Side-chain replacements in an antibody Fv against a DUF1902 protein

The target is a DUF1902 domain-containing protein from Pseudomonadota.

Target sequence: MPTGKMIHVKAIWDDEANVWVAESDDIPGLITEASGWERLMEKLRVLIPELLEANGMLEEGTESEIPFHLLGERRETIHYRAA

Starting Fv, numbered sequentially along each chain: VH: EVQLLESGGGLVQPGGSLRLSCAASGFTLSDYGMSWVRQAPGKGLEWVSSISVVKSHPVYADSVKGRFTISRDNSKNTLYLQMNSLRAEDTAVYYCARIKPDQDVDQSYLDVWGQGTTVTVSS VL: QAVLTQPASLSASPGASASLTCTLRSGLSVVKDVIYWYQQKPGSPPQYLLRYYSDSNKQQGSGVPSRFSGSKDASANAGILLISGLQSEDEADYYCMIEDVDRLVFGGGTKLTVL

Folding the sequences together gives this model.
């Protein structure tokens, strides 16, 4: 089981572009987008280790688990008419 | 009519620099992602770089990362590719292309292409 | 090991059919990917033709004749561009493409010669 700092990723819905936009203060250079949550997760599983390695935050030649938290925020307005 | 027009190609020595421009007309550049794709003489297509619509996030092919910079100026409706430390293998026709969202599969494709501009890197 | 492999050339007679393959490397699965196809005639930029995910989820490019169609051969791990009723104007280079996590990947292209 990995120990150490948890990586936090925030995904905010962009309602003009109709995509989730994911960024992280813990991983410099991480930004990606997808219209569906599952596609966003697929991209993050590839990008997170790539960027950690590129930023010198992983030891070369080792296998490890990289835990991360993905929190999504989407604000919506419900249109309704009250009697 | 939607059009893309590349310019700025030419002959340059190895180690030199060039900046390519791609003027967009018939649409607002900032509403779309954009790509550069190159084609060496007699060879196939090679993706070079893309820039996303949200946050203008750039992505690069490994062969150009650290040497090329994609950017855009929305006030001029123009996409750029700054090419530094040019090598002979960068010799190609460079196309700019518009990224079209494909919402049914949550992916994208290149729906509009320019005519290309030729870059020759030779001693 | 190339990500997408296409045969360099293919010939077929007018009126016949051509089946152009795009094979994904080991470790990728054609079943999970969306395969995009582009046509390039000599002296011209590429043009989008179509994409294929499944029979219920496919897209024809604007103005692309219905004799162009996509499919997959899962056992060969390959996308397929089928061109039926071949015409002389179909002589061109054909490229497949996939999106691999914010990156675009093209195959090497197939030069189709019509007789």
């Amino acid at each position: 089981m990995p120990t150490g700092k948890m990586i936090h990723v925030k995904a905010i819905w962009d309602d003009e572009a109709n995509v989730w936009v994911a960024e992280s203060d813990d991983i410099p250079g991480l930004i990606t987008e997808a219209s569906g949550w599952e596609r966003l997760m697929e991209k993050l599983r590839v990008l997170i280790p790539e960027l950690l390695e590129a930023n010198g935050m992983l030891e070369e030649g080792t296998e490890s688990e990289i835990p991360f938290h993905l929190l999504g925020e989407r604000r919506e307005t419900i249109h309704y008419r009250a009697a | 009519e939607v059009q893309l027009l590349e310019s700025g190609g030419g002959l340059v020595q190895p180690g030199g620099s060039l900046r390519l421009s791609c003027a967009a007309s018939g649409f607002t550049l900032s509403d779309y992602g954009m790509s550069w794709v190159r084609q060496a003489p007699g060879k196939g297509l090679e993706w070079v770089s893309s820039i996303s619509v949200v946050k203008s996030h750039p992505v690069y092919a490994d062969s150009v990362k650290g040497r090329f910079t994609i950017s855009r100026d929305n006030s001029k409706n123009t996409l750029y590719l700054q090419m530094n430390s040019l090598r002979a293998e960068d010799t190609a026709v460079y196309y700019c292309a518009r990224i079209k969202p494909d919402q049914d599969v949550d992916q994208s494709y290149l729906d509009v292409w320019g005519q290309g501009t030729t870059v020759t890197v030779s001693s | 090991q190339a990500v997408l492999t296409q045969p360099a050339s293919l010939s077929a007679s007018p009126g016949a059919s051509a089946s152009l393959t795009c094979t994904l490397r080991s470790g990728l699965s054609v079943v999970k990917d969306v395969i995009y196809w582009y046509q390039q005639k000599p002296g011209s930029p590429p043009q989008y033709l179509l994409r294929y995910y499944s029979d219920s989820n496919k897209q024809q490019g604007s103005g692309v004749p219905s004799r162009f169609s996509g499919s997959k051969d899962a056992s060969a791990n390959a996308g397929i561009l089928l061109i039926s009723g071949l015409q002389s104007e179909d002589e061109a280079d054909y490229y497949c493409m996939i999106e691999d996590v914010d990156r675009l990947v093209f195959g090497g292209g197939t030069k189709l010669t019509v007789l």

All structures and binding outcomes here are computed predictions, and none comes from an assay.

What happens when the starting design, the first parent, receives heavy V54W + light R103T?

Result: The candidate is strongly disfavored by the calculation. In the parent, heavy V54 in CDR-H2 rests against target D14 and V21, while light R103 in CDR-L3 has no lasting contact. Tryptophan may be too bulky for the valine's site, but the candidate cannot be placed reliably on the target, and neither replacement is tested alone.

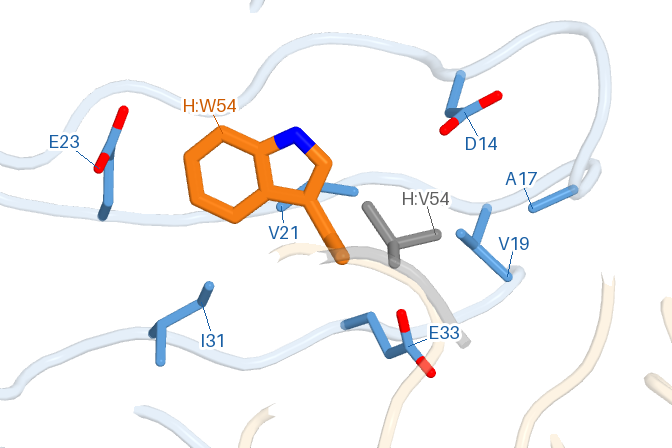
Heavy V54W near target D14, V21 and I31, with the old side chain gray, the new one orange and target residues blue. These views use one predicted model apiece and draw its polar contacts as dashes; only those that persist from model to model count as bonds in the text.

How does heavy V53I + light D102S compare with the parent?

Result: It is predicted to destabilize the complex greatly. Heavy V53 only grazes target A17 and E33, whereas light D102 hydrogen-bonds to target T32 and forms a salt bridge with target K43. Serine cannot keep that charge pair, a plausible cause, although the new contacts are uncertain and the isoleucine may contribute.

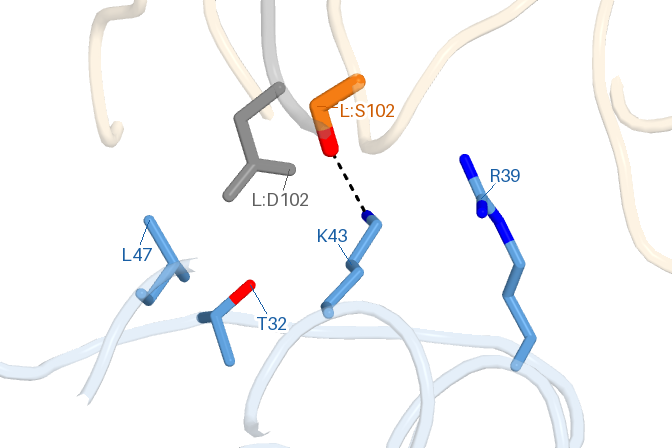
Light D102S with target T32, R39, K43 and L47.

What follows from heavy D106N + light R103D?

Result: The calculation strongly disfavors the pair. Heavy D106 in CDR-H3 lies against target A34, S35 and R39, hydrogen-bonding to S35 and to the backbone of target S35 and G36. Asparagine removes its charge, while the light replacement reverses a charge that has no steady partner. Without a dependable model of the candidate, the cause stays open.

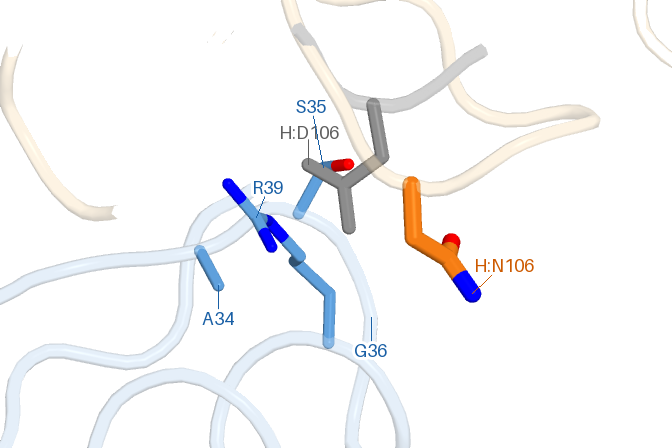
Heavy D106N with target A34, S35, G36 and R39.

What does light V101Y do on its own?

Result: A large destabilization is predicted. Light V101 in CDR-L3 sits against K43, V46 and L47 on a target helix, a nonpolar patch suited to a compact hydrophobic group. The candidate has no settled binding geometry, perhaps because the aromatic ring does not fit there.

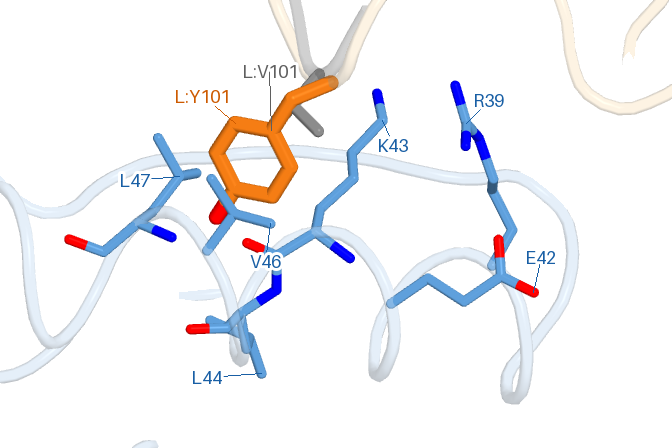
Light V101Y, laid onto the parent's pose, near target K43, V46 and L47.

How does light E99D fare?

Result: It is disfavored by the calculation. Light E99 in CDR-L3 forms salt bridges with target R39 and K43. Aspartate keeps the charge but is one methylene shorter, so reach probably matters, though its own contacts cannot be assigned.

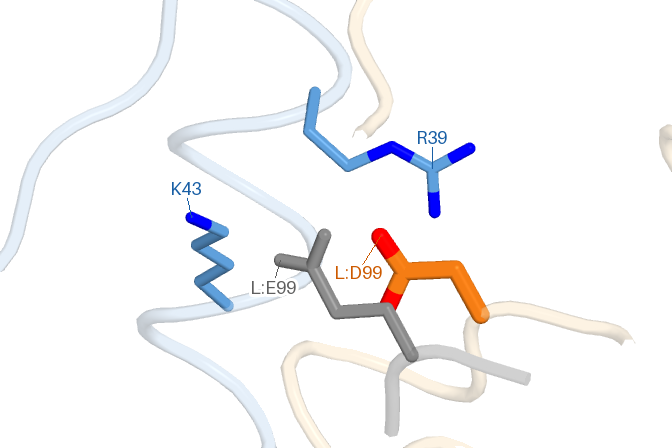
Light E99D with target R39 and K43.

What is the effect of heavy H57M + light D102W?

Result: The complex is predicted to be far less stable. Heavy H57 in CDR-H2 leans on target I31, and light D102 makes polar links to target T32 and K43. Tryptophan trades that acid for a large neutral ring, but the candidate's placement is unresolved and either replacement could be responsible.

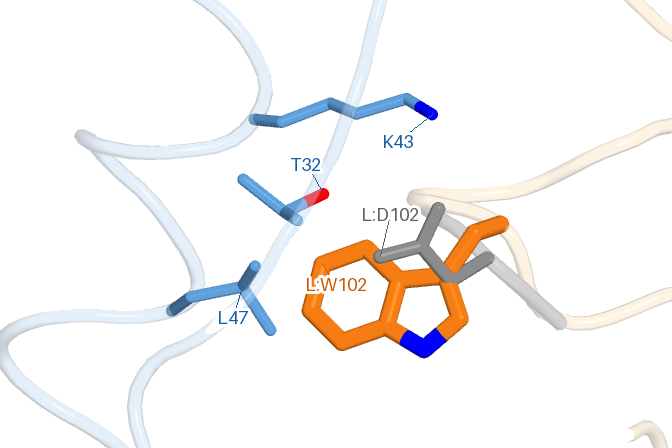
Light D102W, laid onto the parent's pose, near target T32, K43 and L47.

And heavy H57M alone?

Result: It is strongly disfavored by the calculation, even with light D102 intact. No trustworthy arrangement emerges for the candidate. Flexible methionine may be a poor substitute for a flat, hydrogen-bonding ring beside target I31.

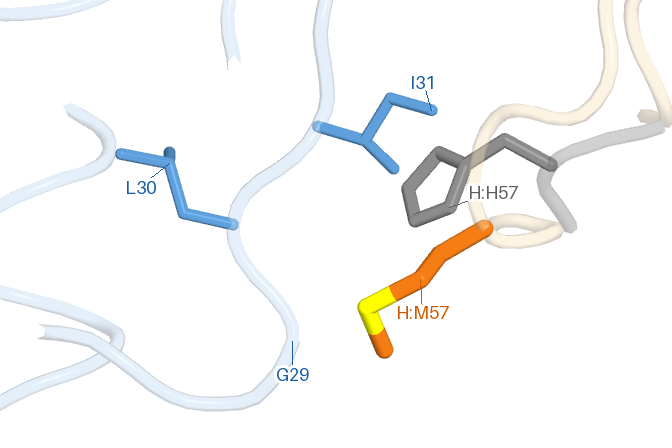
Heavy H57M, laid onto the parent's pose, near target G29, L30 and I31.

What does light V101A bring?

Result: It is predicted to destabilize the complex severely. Its contacts are undetermined, but alanine presumably covers less of target K43, V46 and L47 than valine does. Together with the tyrosine candidate, this suggests a narrow size preference.

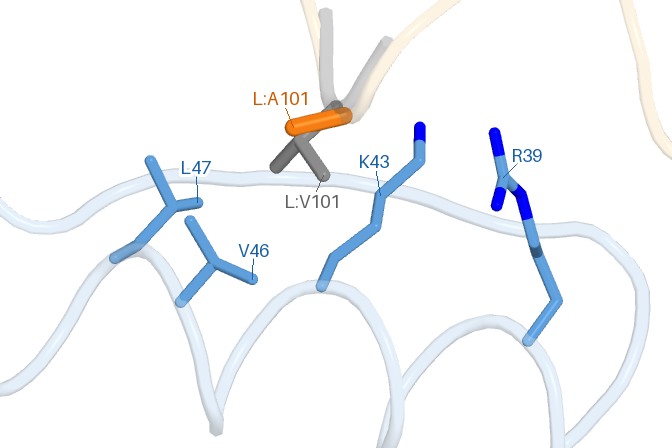
Light V101A, laid onto the parent's pose, near target K43, V46 and L47.

How does heavy D106H compare?

Result: It is favored by the calculation and becomes the parent. Histidine keeps the hydrogen bonds to target S35 and the G36 backbone, gives up the S35 backbone bond and the A34 contact, and lies against target S35, G36 and R39. Elsewhere, heavy S52 and the heavy V54 backbone gain hydrogen bonds to target E33, as does the light E99 backbone to target R39. The ring may help seat the neighboring loops.

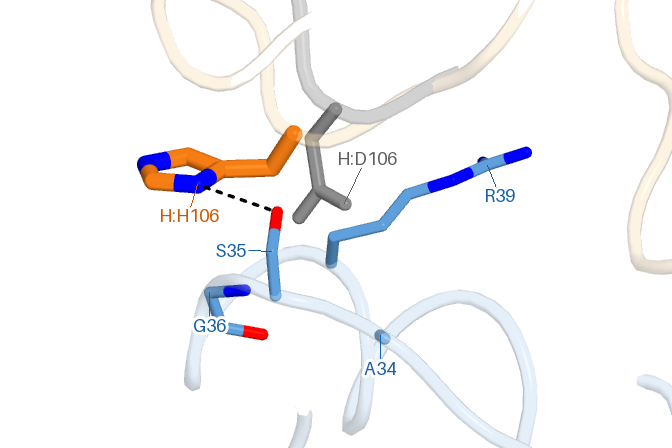
Heavy D106H with target A34, S35, G36 and R39.

What does light V101Y do in this new parent?

Result: The calculation again disfavors it strongly. The valine now adds a backbone hydrogen bond to target R39 to its helix contacts, while the tyrosine candidate still cannot be positioned with confidence. The ring seems to fit poorly in either parent.

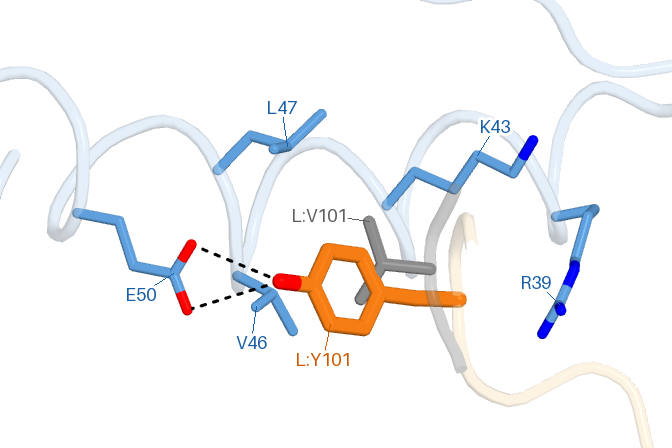
Light V101Y with target R39, K43, V46, L47 and E50.

What comes of heavy K55R + light E99N?

Result: The pair is predicted to destabilize the complex greatly. Heavy K55 in CDR-H2 lies along target V21 and I31 and pairs with target E23, and light E99 pairs with target R39 and K43. Arginine reshapes the first charged group and asparagine neutralizes the second. Either could matter, and the new contacts are unknown.

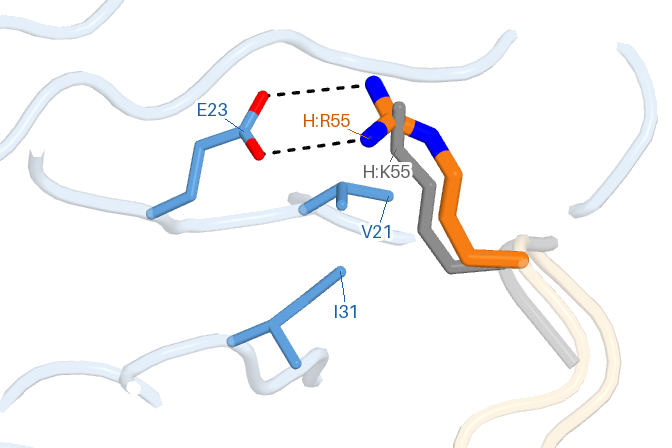
Heavy K55R with target V21, E23 and I31.

How does light V101W fare?

Result: It is heavily disfavored by the calculation. No clear binding mode replaces the valine's fit against target K43, V46 and L47, consistent with a site that has little room for aromatic bulk.

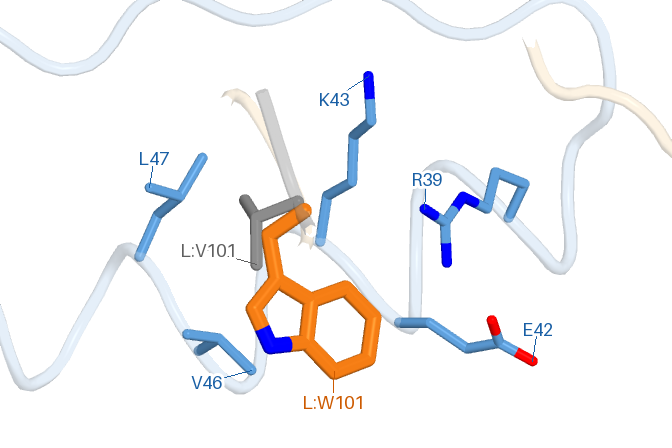
Light V101W with target R39, E42, K43, V46 and L47.

What happens with heavy Q103Y + heavy H106D?

Result: A much less stable complex is predicted. Heavy Q103 in CDR-H3 only brushes target N18 and S35, while heavy H106 engages target S35, G36 and R39. Restoring aspartate probably forfeits the earlier gain, and tyrosine may add a cost, but the model is too uncertain to show how.

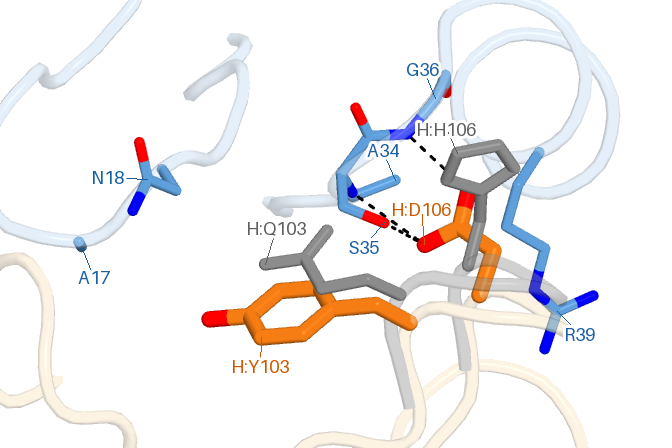
Heavy Q103Y + heavy H106D near target N18, S35, G36 and R39.

What is the effect of heavy S52I + light V101I?

Result: The calculation disfavors it. Heavy I52 exchanges serine's hydrogen bond to target E33 for packing against target I31, T32 and E33. Light I101 keeps the helix contacts but loses the backbone bond to target R39. Heavy V54 shifts from target D14 and E33 to I31, heavy K55 leaves target V21, and heavy Q103 gains a bond to the target N18 backbone. The new contacts apparently do not repay those lost.

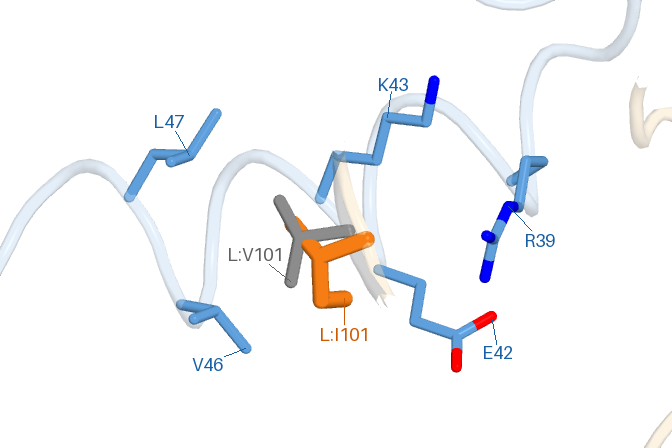
Light V101I with target R39, E42, K43, V46 and L47.

What follows from heavy V53R + heavy Q107R?

Result: The pair is predicted to stabilize the complex, and both replacements enter the parent. Where valine hardly reaches the target, heavy R53 hydrogen-bonds to the target E16 backbone and rests on A17. Heavy R107 in CDR-H3 touches target R39 as glutamine does, but brings like charges close. The bonds from heavy S52 and V54 to target E33 disappear, as does the heavy V54 contact with target D14. The longer reach of heavy R53 may outweigh these costs, but neither replacement is isolated.

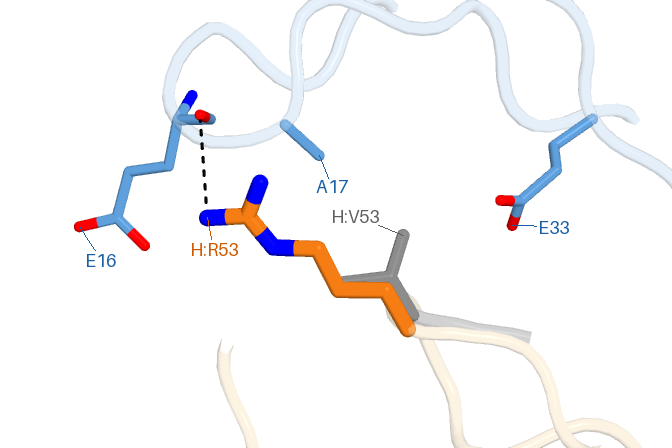
Heavy V53R with target E16, A17 and E33.

How does heavy P101L compare?

Result: It is favored by the calculation and carried forward. Proline at this CDR-H3 position has no persistent contact, whereas leucine reaches target V19 and S35, probably burying more nonpolar surface. Heavy V54 regains target D14, while light E99 loses its salt bridge to target K43.

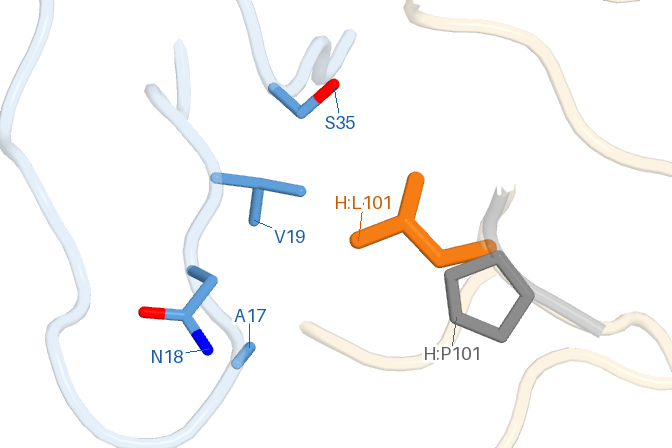
Heavy P101L with target A17, N18, V19 and S35.

What comes of light D102N + light R103K?

Result: It is predicted to destabilize the complex greatly, so the parent stays. Light N102 still bonds to target T32, but its link to target K43 becomes a hydrogen bond instead of a salt bridge. Light K103 loses arginine's faint contact with target E50. CDR-H2 also rearranges its contacts, with heavy K55 losing target V21 and its salt bridge to E23. The missing charge pairs are a likely cause, though the two replacements cannot be separated.

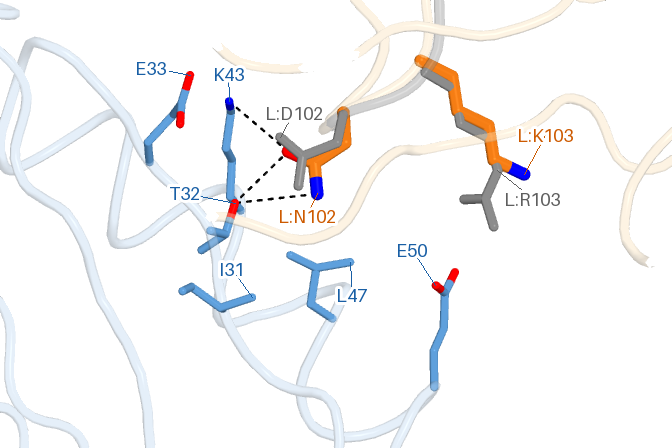
Light D102N + light R103K near target T32, K43, L47 and E50.

The best design carries heavy V53R + P101L + D106H + Q107R and an unchanged light chain. The calculation favors it strongly over the start and models its interface with confidence.

Final sequence: VH: EVQLLESGGGLVQPGGSLRLSCAASGFTLSDYGMSWVRQAPGKGLEWVSSISRVKSHPVYADSVKGRFTISRDNSKNTLYLQMNSLRAEDTAVYYCARIKLDQDVHRSYLDVWGQGTTVTVSS VL: QAVLTQPASLSASPGASASLTCTLRSGLSVVKDVIYWYQQKPGSPPQYLLRYYSDSNKQQGSGVPSRFSGSKDASANAGILLISGLQSEDEADYYCMIEDVDRLVFGGGTKLTVL

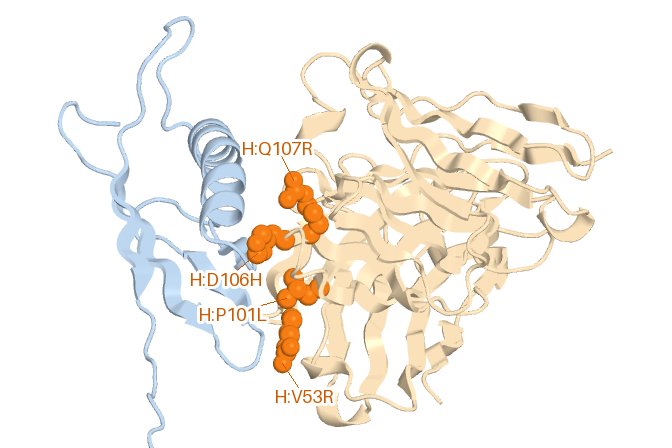
The final complex, with the target pale blue, the binder pale orange and side chains that differ from the start as orange spheres.

Against the target helix, the predictions favor a compact valine at light 101, on target K43, V46 and L47, between two acids: light E99 for target R39, and light D102 for target K43 and T32. Along the target strands, they favor keeping heavy V54 on target D14 and V21, positive heavy K55 beside target E23, and the ring of heavy H57 on target I31. In CDR-H3, they favor histidine at heavy 106 against target S35, G36 and R39, and leucine at heavy 101 against target V19. Arginines at heavy 53 and 107 are supported only as a pair.

The predictions argue against alanine or large aromatic side chains at light 101, a shorter acid at light 99 and methionine at heavy 57. Neutralizing either light-chain acid or enlarging heavy 54 also looks unfavorable, though that evidence comes only from combined replacements.